# Mutating a minibinder against a pentapeptide repeat protein

A loop methionine, surrounded by side chains from two binder helices, marks this site on a pentapeptide repeat-containing protein from Flavobacteriaceae.

Target sequence: MAQSFWLDTEFIKQDYTQTKLPKGDYENCRFVDCLFSKAFLDNQNFVECTFEGCDLTNANLAHTTFNEVEFINCKLVGLQFDSCNPMLLSFQFDGCNLSVASFYELEIPQTRFLNCKLHQTDFSNASLKGSSFSGSDLKDAIFDGTNLEGVDFESAYDFSIDPTRNSLKKSKFSKDGLMGLLKKYDIVVT

Starting 65-residue minibinder: VEELFATALRELLAKTARRFARILADGGGENMRERLRETSEAFEKWLKALLAEFARMKEEERRRQ

Structure prediction before any mutation:
């Protein structure tokens, strides 16, 4: 069966809000400054790809495969990653806006969310074992029933995490960040 | 669930085969065995993860039916 296949290809400043990205397999491809706002990326397969400076706001990710994908300086607002193919799911984020995105119930250990805006991002029932939120803004991010074992929160900020509802074994916090574990109690710390 | 598994397995096999082909094309020299071992170990790690996720999703389907 023939499928579209792209290897080692760069896509620069392409507008996929009007023209659909061809369905197929993209391996070691780079998407630079591309527009995917509300694009249909469902059933696409991205392996070892990089998205840099892209806008994927509200793109459809149903059954999309992401394996070893990097998102750098991307607008990823509202993305439902929980709709992706969960098998082999592996990605990393650097400098991304992930506001109101969802990682609900995903198994994504060892995932870096570096210098990201994670406002109202849903991590409920996910496993983030060994992940990092270095430099990230977690205002109103939702951690409920989340496996946060070994997660690095040392330079993350504005988080609110209930220790009685989340697994925090060996997770890392700065001293100033410990307040984020007590916010449900509405205490005053000076 | 089976269709998602078949897709993921195909992608894993394809990327693994490409990595082996590159090692052979590069003429790995003294470190070819190490690069082959690393590629095999990565494949085994991903395959185990894939099988574990498939099993988890099949069990969840069973409980809901």
């Amino acid at each position: 069966m023939a499928q579209s296949f792209w290897l080692d290809t760069e896509f620069i400043k392409q507008d996929y809000t009007q023209t659909k990205l061809p369905k197929g397999d993209y391996e070691n491809c780079r998407f630079v400054d591309c527009l995917f706002s509300k694009a249909f990326l469902d059933n696409q397969n991205f392996v070892e790809c990089t998205f840099e400076g892209c806008d994927l706001t509200n793109a459809n990710l149903a059954h999309t495969t992401f394996n070893e994908v990097e998102f750098i300086n991307c607008k990823l607002v509202g993305l439902q990653f929980d709709s992706c193919n969960p098998m082999l799911l592996s990605f990393q984020f650097d400098g991304c806006n992930l506001s109101v995105a969802s990682f609900y119930e995903l198994e994504i250990p060892q995932t870096r969310f570096l210098n990201c805006k994670l406002h109202q991002t849903d991590f409920s029932n996910a496993s983030l074992k060994g992940s990092s939120f270095s430099g990230s803004d977690l205002k109103d991010a939702i951690f409920d029933g989340t496996n946060l074992e070994g997660v690095d929160f040392e330079s993350a900020y504005d988080f609110s995490i209930d220790p009685t509802r989340n697994s925090l074994k060996k997770s890392k916090f700065s001293k100033d960040g410990l307040m984020g574990l007590l916010k449900k109690y509405d205490i005053v710390v000076t | 669930v089976e269709e998602l598994f078949a897709t993921a397995l195909r992608e894993l096999l394809a990327k693994t085969a490409r990595r082996f082909a590159r090692i052979l094309a590069d003429g790995g020299g003294e470190n070819m065995r190490e690069r082959l071992r690393e590629t095999s170990e990565a494949f085994e790690k991903w395959l185990k993860a894939l099988l574990a996720e498939f099993a988890r999703m099949k069990e969840e389907e069973r409980r809901r039916q």

That methionine is the target's Met87, flanked by Pro86 and Leu88. The site also includes the acidic Asp25, Glu27, Glu48 and Glu68. All structures and binding changes here come from computation, not experiment. Each variant mutates the baseline, the best binder so far, and is compared with it.

## Arg10→Tyr

Problem: What does Arg10→Tyr do in the first helix?

Solution: Predicted affinity decreases. Arg10 forms a salt bridge with target Asp25, which neutral tyrosine cannot reproduce. That loss may be the cause, though the variant cannot be placed reliably.

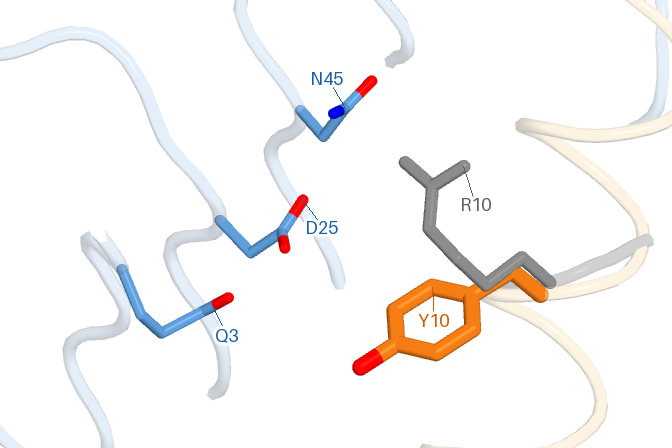
Arg10→Tyr, with the old side chain gray, the new one orange, and target Gln3, Asp25 and Asn45 blue. These views use one predicted model apiece and draw its polar contacts as dashes; some don't hold up in repeat predictions, and the text doesn't count them.

## Leu50→Tyr

Problem: How does Leu50→Tyr fare in the second helix?

Solution: It underperforms in silico. Leu50 rests against target Met87, where a larger ring with a polar tip may fit poorly. The tyrosine's own contacts are uncertain.

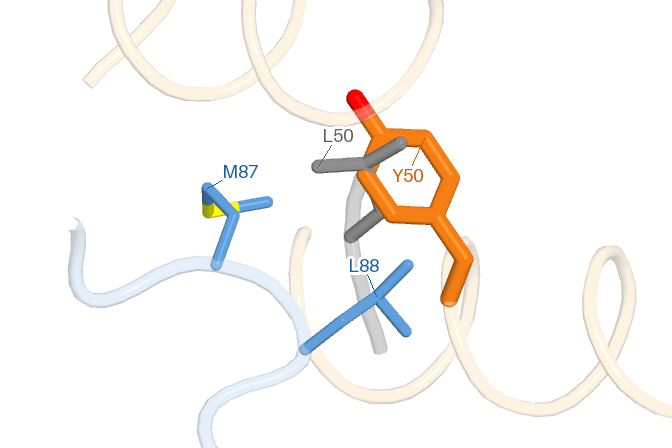
Leu50→Tyr beside target Met87 and Leu88.

## Leu4→Ser

Problem: What follows from Leu4→Ser, near the binder's amino terminus?

Solution: The mutation is predicted to diminish binding. Leu4 lies against target His63 and Asn85, and its backbone hydrogen-bonds to Asn85. Serine is probably too small and polar to replace that packing, and no clear binding mode emerges.

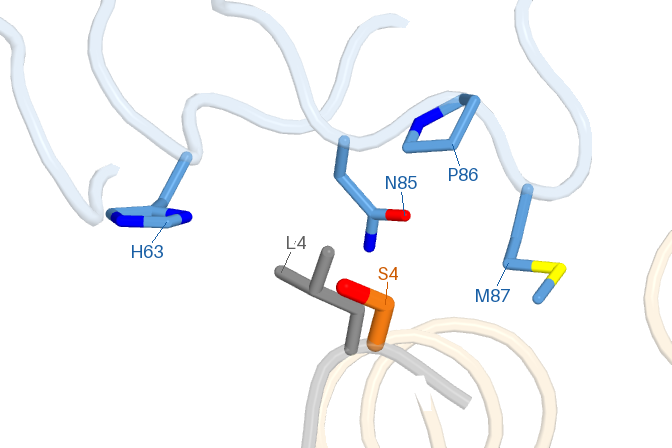
Leu4→Ser near target His63 and Asn85.

## Arg10→Leu and Met57→Glu

Problem: How do Arg10→Leu and Met57→Glu perform together?

Solution: The pair is computed to be unfavorable. Leucine cannot keep the salt bridge to target Asp25, while glutamate replaces a methionine touching target Pro86. The resulting geometry is uncertain, and neither mutation can be blamed alone.

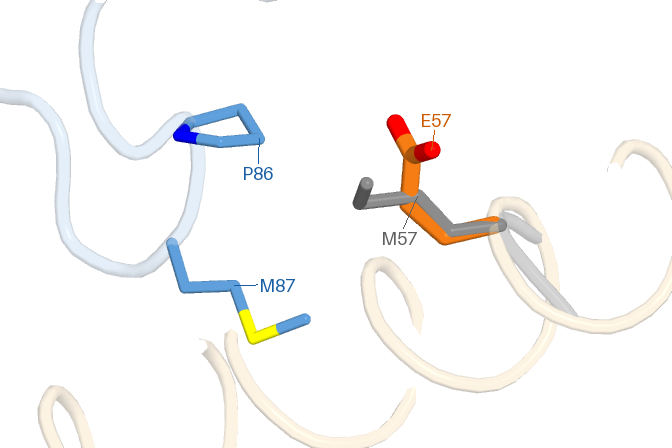
Met57→Glu, overlaid on the earlier design's pose, with target Pro86 and Met87.

## Leu50→Phe and Glu53→Ala

Problem: What happens when Leu50→Phe accompanies Glu53→Ala?

Solution: Predicted affinity decreases. Leu50 meets target Met87, and Glu53 meets target Pro86 and Met87. Adding bulk at one position while trimming the other may spoil the fit, but there is no dependable structure to confirm it.

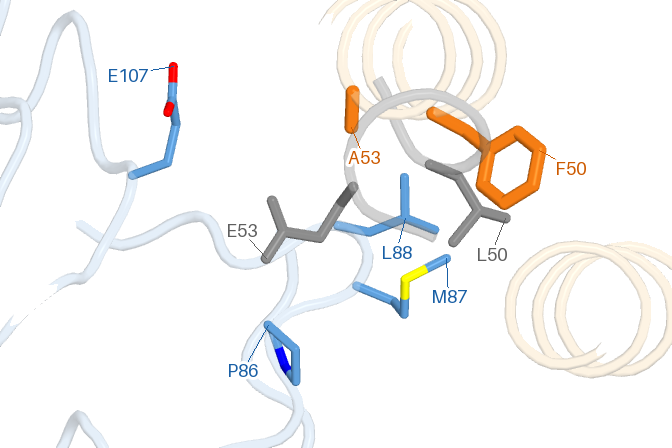
Leu50→Phe and Glu53→Ala around target Pro86, Met87 and Leu88.

## Leu4→Glu

Problem: What is the effect of Leu4→Glu?

Solution: This variant underperforms in silico, so the starting design remains the baseline. Its placement is unresolved, but together with the serine result it suggests that target His63 and Asn85 prefer a nonpolar neighbor.

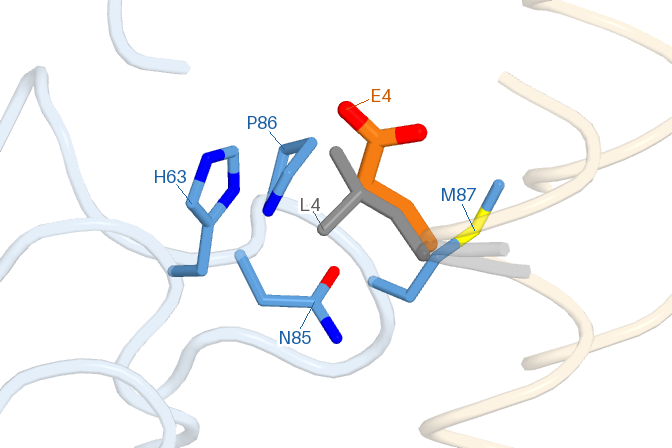
Leu4→Glu with target His63 and Asn85.

## Glu11→Leu

Problem: How does the first helix respond to Glu11→Leu?

Solution: Predicted affinity increases greatly, and this variant becomes the baseline. Glu11 hydrogen-bonds to target Asn45 but holds a negative charge close to target Asp25 and Glu27. Leucine nestles against the target's Asp25, Asn45, Val47 and Thr65. Relief of repulsion and nonpolar packing on these strands probably outweigh the lost hydrogen bond.

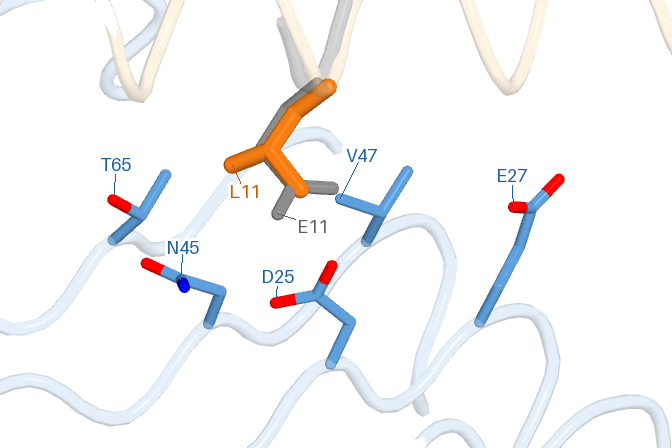
Glu11→Leu among target Asp25, Glu27, Asn45, Val47 and Thr65.

## Arg22→Gly

Problem: What comes of removing a side chain with Arg22→Gly?

Solution: Predicted affinity is essentially unchanged, and the baseline stays. Arg22 forms a salt bridge with target Asp8, whereas glycine makes no lasting contact, so the bridge appears dispensable.

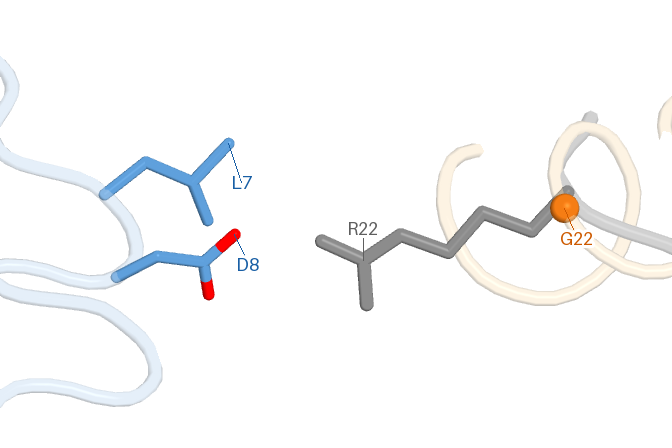
Arg22→Gly near target Leu7 and Asp8.

## Thr7→Tyr and Trp46→Arg

Problem: What do Thr7→Tyr and Trp46→Arg, on separate helices, do together?

Solution: They are predicted to diminish binding sharply. Thr7 only grazes target Asn45 and Thr65, while Trp46 covers target Glu68, Leu88 and Ser90. Tyrosine might crowd the strands, or arginine might sit poorly beside the target's Leu88. With both changed and no trustworthy arrangement, the cause stays open.

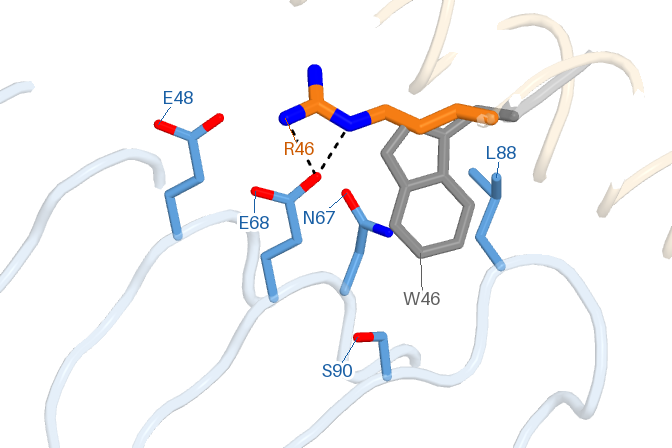
Trp46→Arg beside target Glu68, Leu88 and Ser90.

## Arg22→His

Problem: How does Arg22→His compare with the baseline?

Solution: It is computed to be unfavorable, so arginine stays. Histidine gives up the bridge to target Asp8 and finds no stable partner. Since glycine loses the same bridge without penalty, the contacts do not explain this result.

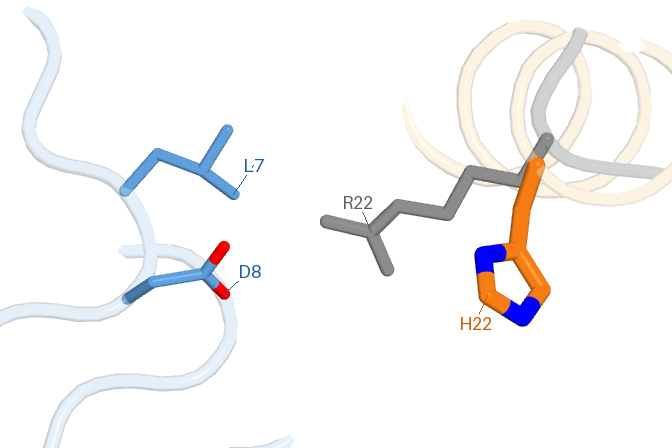
Arg22→His with target Leu7 and Asp8.

## Ala8→Asp

Problem: What does Ala8→Asp do in the first helix?

Solution: Predicted affinity decreases steeply, and the mutation is dropped. Ala8 tucks against target Met87 and Leu88. Aspartate's placement is uncertain, but burying a larger, charged group against these hydrophobic residues would likely be costly.

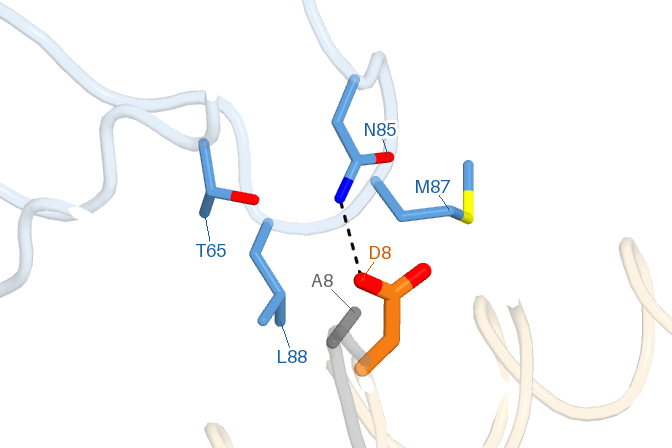
Ala8→Asp near target Met87 and Leu88.

## Arg19→Lys

Problem: What results from exchanging positive side chains with Arg19→Lys?

Solution: The variant outperforms the baseline in silico and replaces it. Both arginine and lysine form a salt bridge with target Glu48, so the contacts offer no clear reason for the gain.

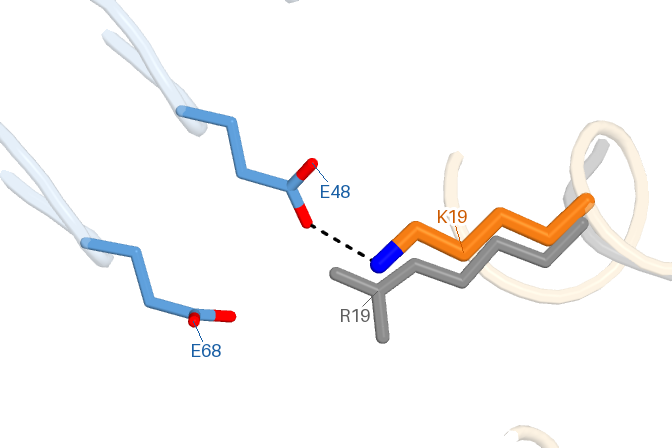
Arg19→Lys beside target Glu48 and Glu68.

## Glu53→Thr and Met57→Glu

Problem: How do Glu53→Thr and Met57→Glu, one helical turn apart, fare?

Solution: The pair is predicted to boost binding, and both are carried forward. Each position touches target Pro86 and Met87 before and after. Moving the negative charge along the helix may suit this loop, but the contacts do not show why, and neither mutation is tested alone.

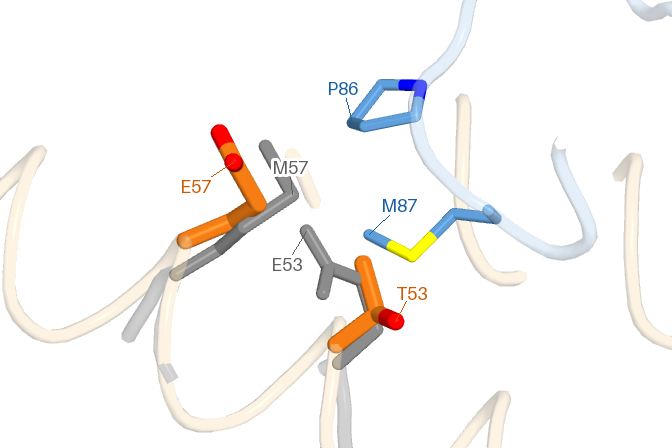
Glu53→Thr and Met57→Glu with target Pro86 and Met87.

## Trp46→Ser and Glu57→Tyr

Problem: What is the combined effect of Trp46→Ser and Glu57→Tyr?

Solution: Computed binding holds about level, and neither is kept. Serine merely brushes target Leu88, giving up tryptophan's broader packing, and tyrosine touches target Pro86 but not Met87. Binder Leu12 now reaches target Leu88, which may compensate.

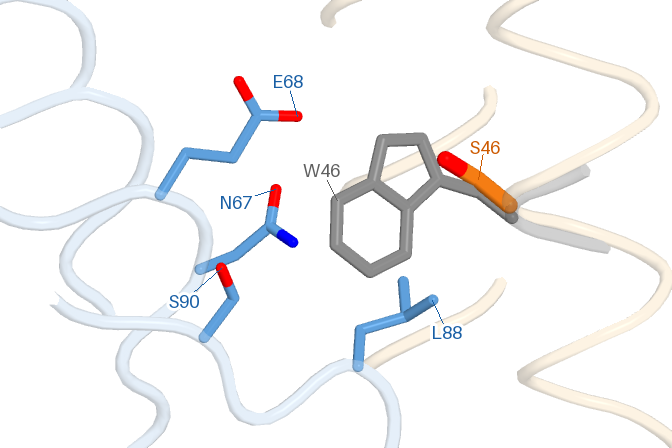
Trp46→Ser near target Glu68, Leu88 and Ser90.

## Glu57→Asn

Problem: What happens when Glu57→Asn removes a charge?

Solution: The mutation is computed to be roughly neutral, so glutamate remains. Asparagine keeps contact with target Met87 but loses Pro86, suggesting that neither that lost contact nor the charge is essential here.

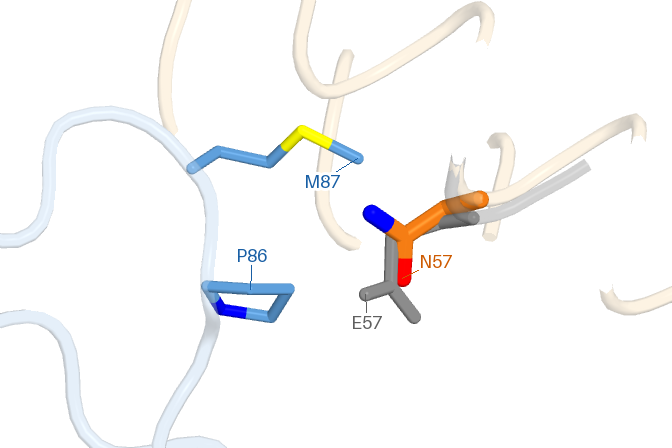
Glu57→Asn beside target Pro86 and Met87.

## Trp46→Gln and Glu57→Ile

Problem: Where does Trp46→Gln with Glu57→Ile rank?

Solution: It roughly ties the baseline in silico and is not adopted. Glutamine trades tryptophan's packing for a hydrogen bond to target Glu68, and isoleucine retains only target Pro86. Binder Leu12 again meets target Leu88, possibly offsetting the missing ring.

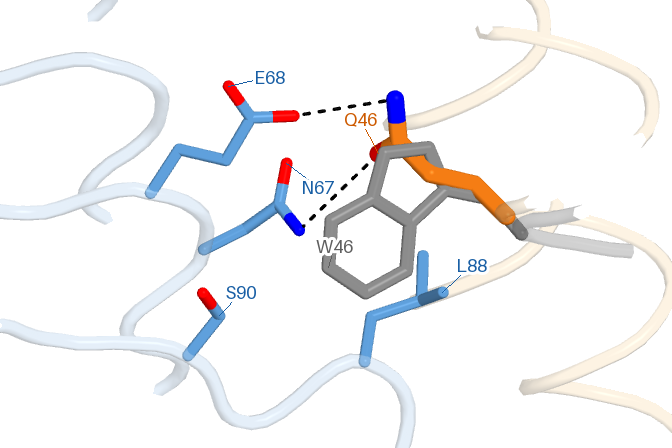
Trp46→Gln with target Glu68, Leu88 and Ser90.

## What this target wants

The best design carries Glu11→Leu, Arg19→Lys, Glu53→Thr and Met57→Glu. It far outperforms the start in silico, with a confidently modelled interface.

Final sequence: VEELFATALRLLLAKTARKFARILADGGGENMRERLRETSEAFEKWLKALLATFAREKEEERRRQ

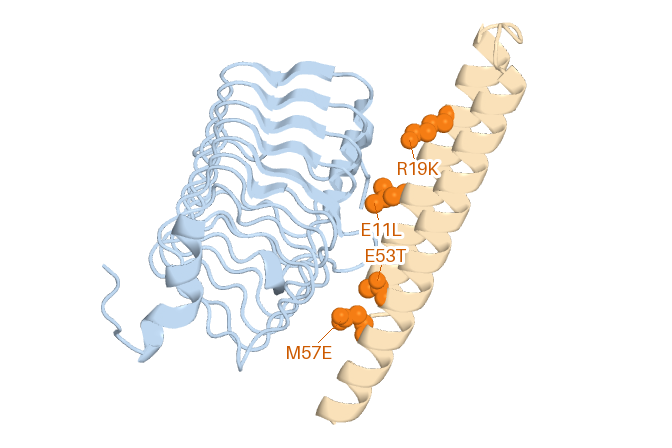
The final complex, with the target pale blue, the binder pale orange, and side chains that differ from the start as orange spheres.

The predictions favor a nonpolar core on the binder: Leu11 on the strands around target Val47, Leu4 against target His63 and Asn85, and small Ala8 with Leu50 and Phe54 around target Met87. Alongside it they favor positive side chains, with binder Arg10, Lys15, Arg18 and Lys19 pairing with the acidic patch of target Asp25, Glu27, Glu48 and Glu68.

Binder Thr53 and Glu57 are favored as a pair against the methionine loop, although position 57 tolerates alternatives. Position 46 accepts serine or glutamine in the combinations tried, and position 22 accepts glycine but fares worse with histidine.

The predictions argue against acidic residues at binder positions 8 and 11, polar ones at 4, aromatic rings at 50, loss of the positive charge at 10, and Tyr7 combined with Arg46.